# A nanobody against a NifU family protein

The target, a NifU family protein from Bacteria candidate phyla: MATQAALDHALDELRPGFQADGFEIHVASIEAGDVVVVRIQHRPDACEECLIPDDMLTAMLETVMRRVAPEVAAVALEHETIDG

The starting nanobody, numbered sequentially: QVQLVESGGGLVQAGGSLRLSCAASGSDFDDIFAGWYRQAPGKQRELVAAILPDGPTYYADSVKGRFTLSRDNAKNTVYLQMNSLKPEDTAVYYCNVFYDGMYWGQGTQVTVSS

Structure prediction before any mutation:
Amino acid sequence: MATQAALDHALDELRPGFQADGFEIHVASIEAGDVVVVRIQHRPDACEECLIPDDMLTAMLETVMRRVAPEVAAVALEHETIDG
Amino acid sequence: QVQLVESGGGLVQAGGSLRLSCAASGSDFDDIFAGWYRQAPGKQRELVAAILPDGPTYYADSVKGRFTLSRDNAKNTVYLQMNSLKPEDTAVYYCNVFYDGMYWGQGTQVTVSS
Repeated sequence: MATQAALDHALDELRPGFQADGFEIHVASIEAGDVVVVRIQHRPDACEECLIPDDMLTAMLETVMRRVAPEVAAVALEHETIDG
Repeated sequence: QVQLVESGGGLVQAGGSLRLSCAASGSDFDDIFAGWYRQAPGKQRELVAAILPDGPTYYADSVKGRFTLSRDNAKNTVYLQMNSLKPEDTAVYYCNVFYDGMYWGQGTQVTVSS
């Protein structure tokens, strides 16, 4: 299994677009069964209407993660609100 | 790399129809994500419609039942058929594709007059 840092770096192509819309994304953990937890942090001014629905975002992120680590079984999303 | 060419925008009367096209060059259209966004003056950009490689689609509630997203893989083109257009659909529409990075069209203006 790739490291958490390597999987987080795989998000670099996506991260600036999310940040522009008011979202921070990062790999929060790697769980049992090769499940990668990605956290989506919503700033108070986030463009909620811009955010890809969770089922589509999960599928997209699984493809991105598997380019680095083909053994990734799934991506799980965690949403939280943060102060900007 | 991928280049996107948008077309099909313009001025139309309320209740009318337009079809937007987004033709991709230099890559297959079996990418991870393709979609249309729009931005009206003074508003945030919003996701209008999206499609995944396996064919599941998403539509914003404001356009559901009126807009249809489709793909023609032979032409590497994504279409947005817009029916029953309303003045509130007036916006610049942007094609967005993700494969090995995010690619955006330059935008096409849609103006719906009452």

All structures and effects here are computed, not measured, and each outcome compares predicted interfaces.

## The three CDR loops

Is the I32E/A50Y/Y58L mutant predicted to bind more tightly or more loosely than the baseline, the best design so far? Far more loosely. Binder I32 (CDR1) lies against target M60 and T63, while A50 and Y58 (CDR2) meet target M56. The mutant cannot be placed reliably, perhaps because charge at 32 and bulk at 50 suit this largely nonpolar surface poorly.

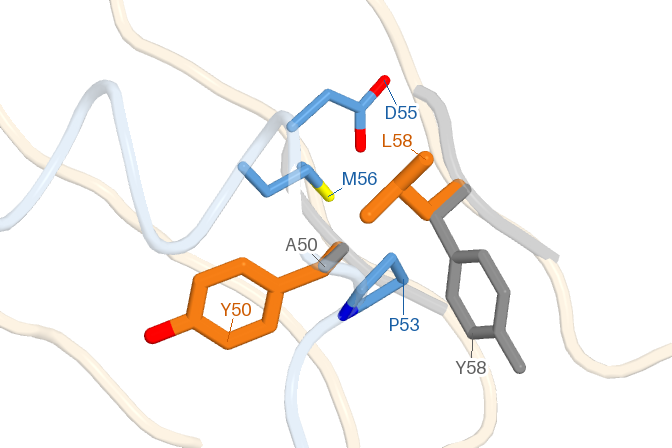
Y58L and A50Y on the baseline pose near target P53, D55 and M56, with old side chains gray, new ones orange and target residues blue. The close-ups each come from a single predicted structure, whose polar contacts are dashed; a bond that most other predictions lack is treated as absent in the text.

What is the expected outcome of I32F, L52M, F98E and Y99R? Probably diminished binding. The mutant's position is uncertain. Binder F98 (CDR3) normally covers target L14 and V64, where a glutamate would be costly to bury, though any of the substitutions could contribute.

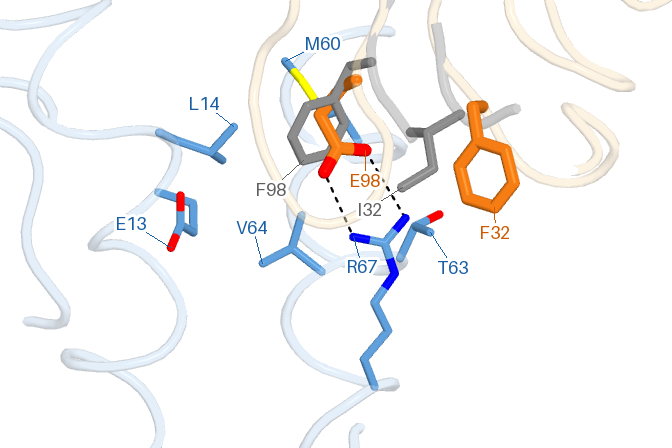
F98E and I32F near target L14, M60, T63 and V64.

Do L52I, D100S and G101F tighten or loosen predicted binding? They loosen it. Binder I52 adds target A59 and M60 to its M56 contact, S100 meets target G17, and F101 reaches target D21 and C50. Binder Y99 also gains neighbors, so the contacts leave the loss unexplained.

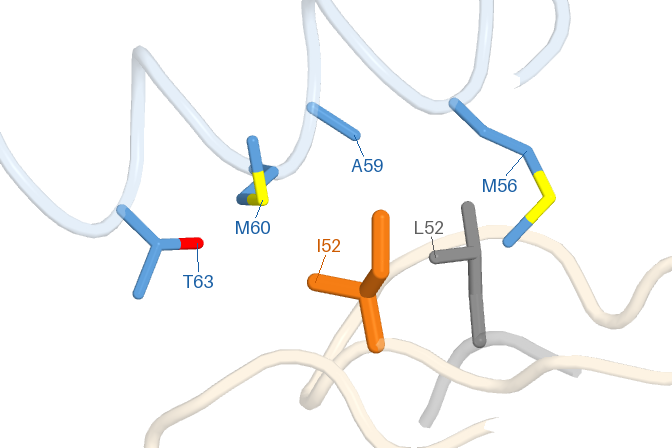
L52I beside target M56, A59 and M60.

## CDR2 and its surroundings

Does the binder do better with I51W and Y58H? Yes, predicted binding improves, and this mutant becomes the baseline. Binder H58 keeps a flat ring against target P53 and M56, while W51 only grazes M56, as isoleucine did. These similar contacts do not explain the gain.

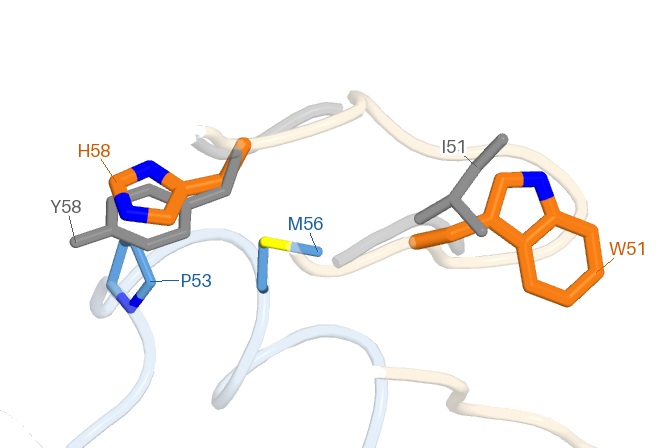
Y58H and I51W beside target P53 and M56.

Are H58L and Y99T predicted to be beneficial, detrimental or neutral? Strongly detrimental. The binder gives up its ring against target P53 and M56 and changes the residue whose backbone hydrogen-bonds to target R67. No dependable pose emerges. Both mutants with leucine at 58 fare badly, hinting that a ring matters there.

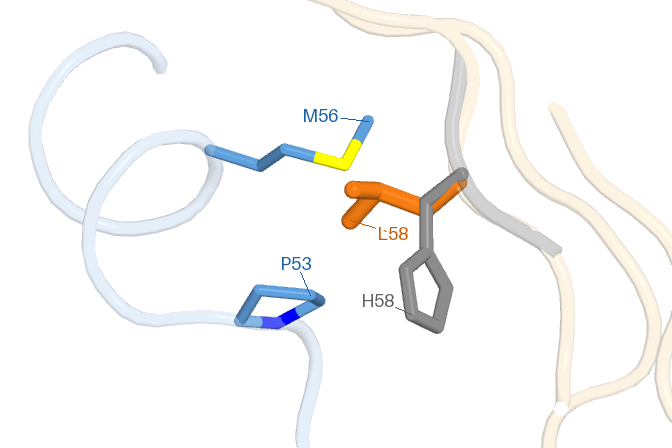
H58L on the baseline pose near target P53 and M56.

Is the F29L/P53D/P56L/M102F mutant a tighter or a looser binder? Far tighter, by prediction, and all its substitutions carry forward. In CDR3, F102 extends methionine's contact with target L14 to G17 and F18. In CDR2, L56 rests against target M56, which proline only brushed. Binder positions 29 and 53 make no lasting contact, so fuller nonpolar packing at 102 and 56 is the likeliest explanation.

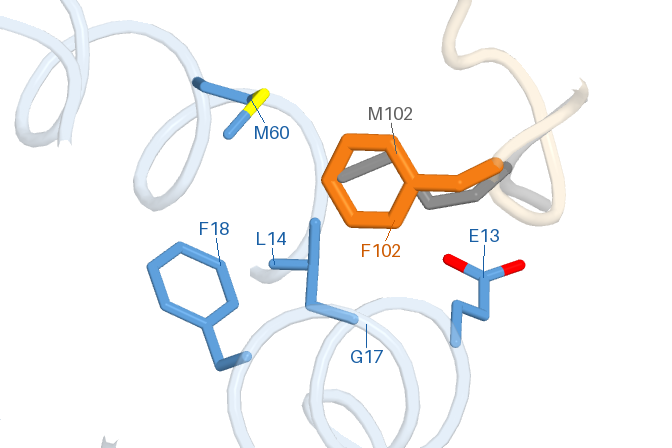
M102F beside target L14, G17 and F18.

## CDR1, CDR3 and the target's helices

What is the expected outcome of I32L, F33Y and W51I? Probably improved binding, making this the new baseline. Binder L32 still meets target M60 and T63, and Y33 still meets target I52 and M60. Nearby, binder L47 gains target P53, and binder L52 trades target A59 for M60. The fit may be subtly better, and the gain evidently does not require tryptophan at 51.

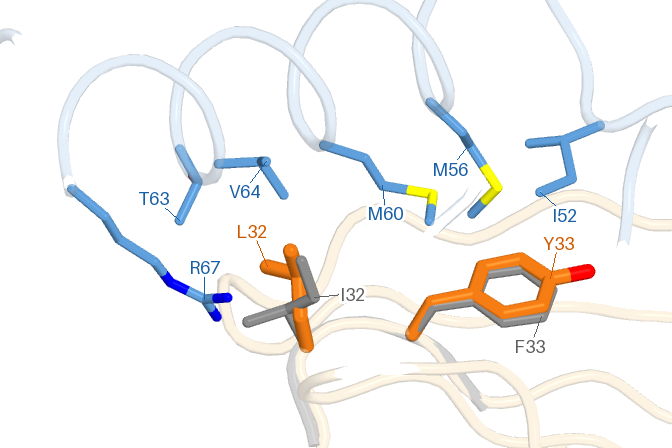
I32L and F33Y beside target I52, M60 and T63.

Do D31F, Y33F and D100R tighten or loosen predicted binding? Neither, and the baseline stays. Binder F31 makes no stable contact, and F33 keeps tyrosine's partners. Binder R100 forms a salt bridge with target E13 but sits near the positive target R67, and Y99 loses its hydrogen bond to R67. These effects may cancel.

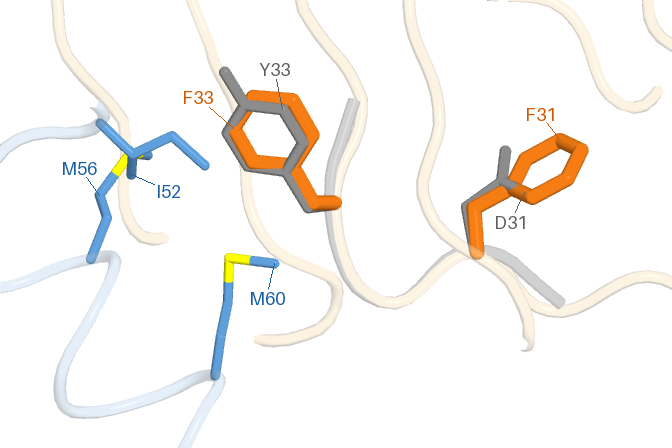
Y33F and D31F, with target I52, M56 and M60.

Does the binder do better with L52V and F102D? No, predicted binding is far worse. Binder V52 keeps leucine's partners, but F102 had settled among target L14, F18, I52 and M60. Aspartate leaves that hydrophobic patch and lies near the like-charged target D21, a plausible source of the loss. The binder shifts, losing framework contacts with target C47 and C50.

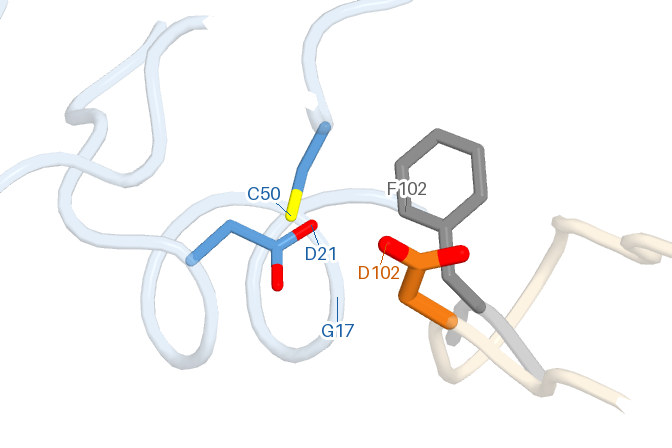
F102D near target G17, D21 and C50, with the old binder laid onto the new pose.

Are L32I, I51L, L56M and D100V predicted to be beneficial, detrimental or neutral? Strongly detrimental. Binder residue 32 moves from target M60 and T63 to E13 and L14, and residue 56 leaves target D55 and M56 for R67. Positions 51 and 100 contribute little contact. Isoleucine at 32 reached target M60 in the starting design, so the combination probably causes the rearrangement.

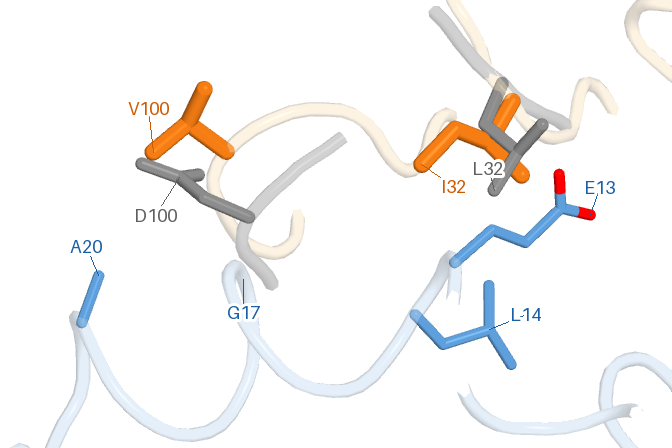
L32I and D100V near target E13, L14 and G17, with the old binder laid onto the new pose.

Is the L32R/F98L/G101A mutant a tighter or a looser binder? Far looser, by prediction. Binder R32 gives up target M60 and T63 and brings a positive charge near target R67. Binder L98 keeps target L14 and M60 but lacks phenylalanine's reach to E13 and V64. Repulsion and thinner packing probably outweigh the contact A101 gains with target E13.

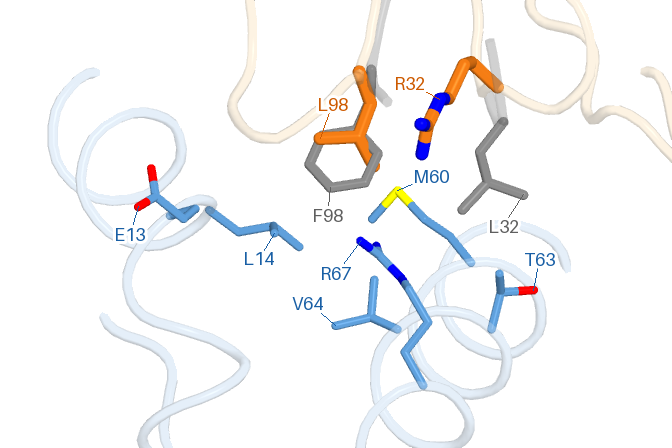
F98L and L32R near target L14, M60, V64 and R67.

What is the expected outcome of L32A, D100R and F102V? Probably much diminished binding. No reliable arrangement is found. D100R appeared earlier in a neutral mutant, so suspicion falls on shrinking binder residues 32 and 102, which both cover target M60.

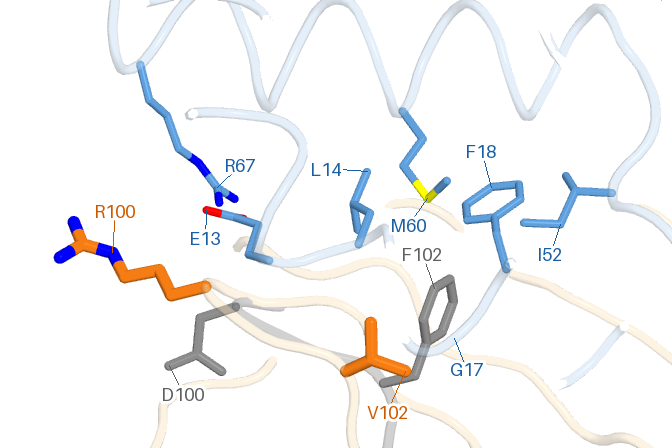
F102V and D100R near target E13, L14, F18 and R67.

Do D54S, Y99H and G101A tighten or loosen predicted binding? Neither, so they are not kept. Binder position 54 stays clear of the target, and 101 still just skims target E13. Binder H99 preserves the hydrogen bond to target R67. That bond uses the binder's backbone, which may explain why this side chain swap is tolerated.

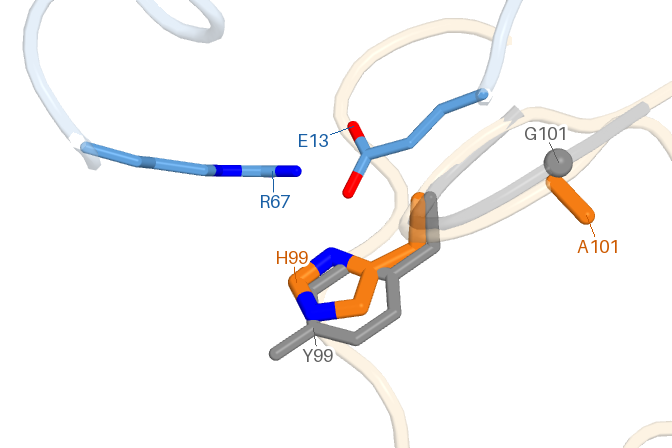
Y99H and G101A beside target E13 and R67.

## Around target M56 and M60

Does the binder do better with Y33G and H58V? No, predicted binding is far worse, and the pose is unresolved. The binder loses one ring against target I52 and M60 and another against target P53 and M56. Glycine offers no side chain and valine only a short one, so both surfaces are probably left poorly covered.

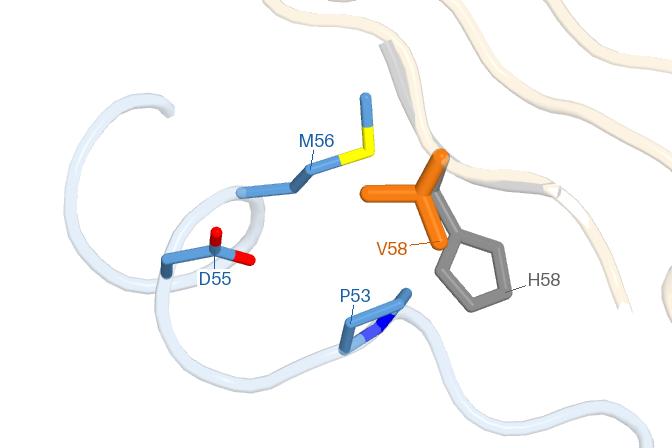
H58V on the baseline pose near target P53, D55 and M56.

Are I51T, F98Y and F102L predicted to be beneficial, detrimental or neutral? Strongly detrimental. Binder T51 remains peripheral, and Y98 keeps most of phenylalanine's contacts. Binder L102, however, loses target F18, I52 and M60 and only brushes E13 and L14. This suggests that hydrophobicity is not enough at 102 without sufficient reach.

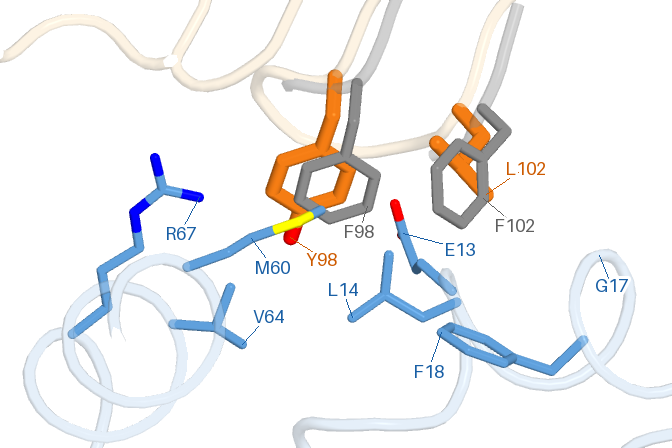
F98Y and F102L near target L14, F18, M60 and V64.

Is the L52Y/L56I mutant a tighter or a looser binder? Far looser, by prediction. Binder Y52 keeps target M60 but loses M56, and binder I56 comes away from the target. The pose changes, and framework contacts with target C47 and C50 disappear. A new salt bridge from binder D53 to target R67 apparently cannot make up for the lost packing.

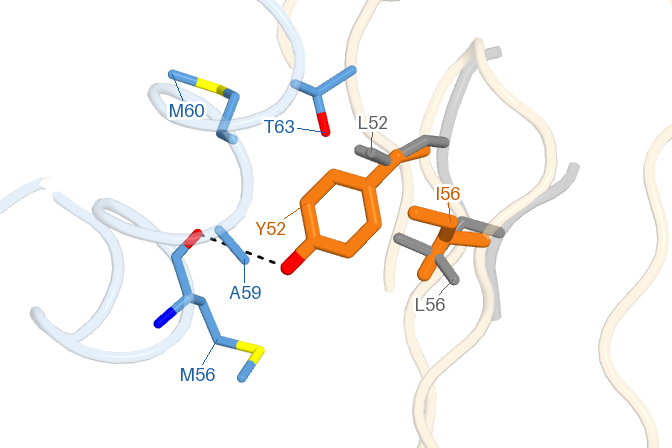
L52Y and L56I near target M56, A59 and M60, with the old binder laid onto the new pose.

What is the expected outcome of I51F and L52P? Probably much diminished binding. Binder F51 has no consistent partner, and P52 abandons target M56 and M60, only grazing T63. Proline is short and constrains the backbone, so it may distort CDR2. The binder moves, breaking the salt bridge between its framework R45 and target D21.

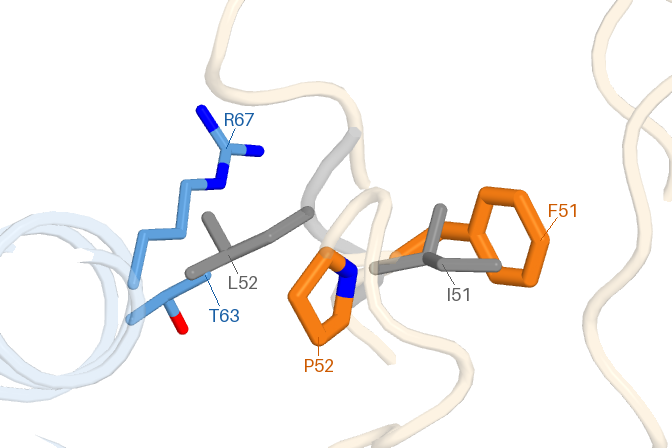
L52P and I51F near target T63 and R67, with the old binder laid onto the new pose.

## What this target wants

The best design overall carries F29L, I32L, F33Y, P53D, P56L, Y58H and M102F. It has a confidently modelled interface and is predicted to bind far better than the starting nanobody.

Its sequence: QVQLVESGGGLVQAGGSLRLSCAASGSDLDDLYAGWYRQAPGKQRELVAAILDDGLTHYADSVKGRFTLSRDNAKNTVYLQMNSLKPEDTAVYYCNVFYDGFYWGQGTQVTVSS

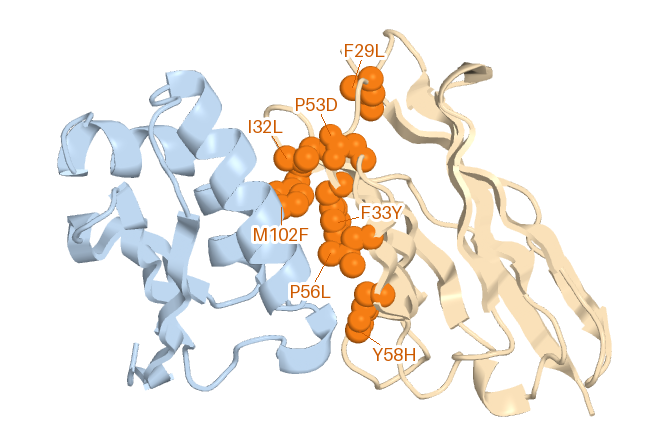
The final complex, with the target pale blue, the binder pale orange and side chains that differ from the start as orange spheres.

The predictions favor broad nonpolar coverage of the target's helices, although substitutions always come in groups, so each preference is an inference. In CDR3, they favor phenylalanine at 98 and 102, together covering target L14, F18, I52, M60 and V64. In CDR1, they favor leucine at 32 and an aromatic ring at 33, both against target M60. In CDR2, they favor a small A50, leucines at 52 and 56, and a ring such as histidine at 58, all around target M56.

The binder's framework also carries the modelled interface: Y37 and Q44 meet target C50 and C47, R45 pairs with target D21, and L47 shares a backbone hydrogen bond with target E49. Binder positions 31, 54 and 99 to 101 accept some changes without predicted gain.

The predictions argue against charged or much smaller side chains at 32, 98 and 102, removing the rings at 33 and 58, and replacing L52. An added salt bridge appears to be no substitute for close hydrophobic packing.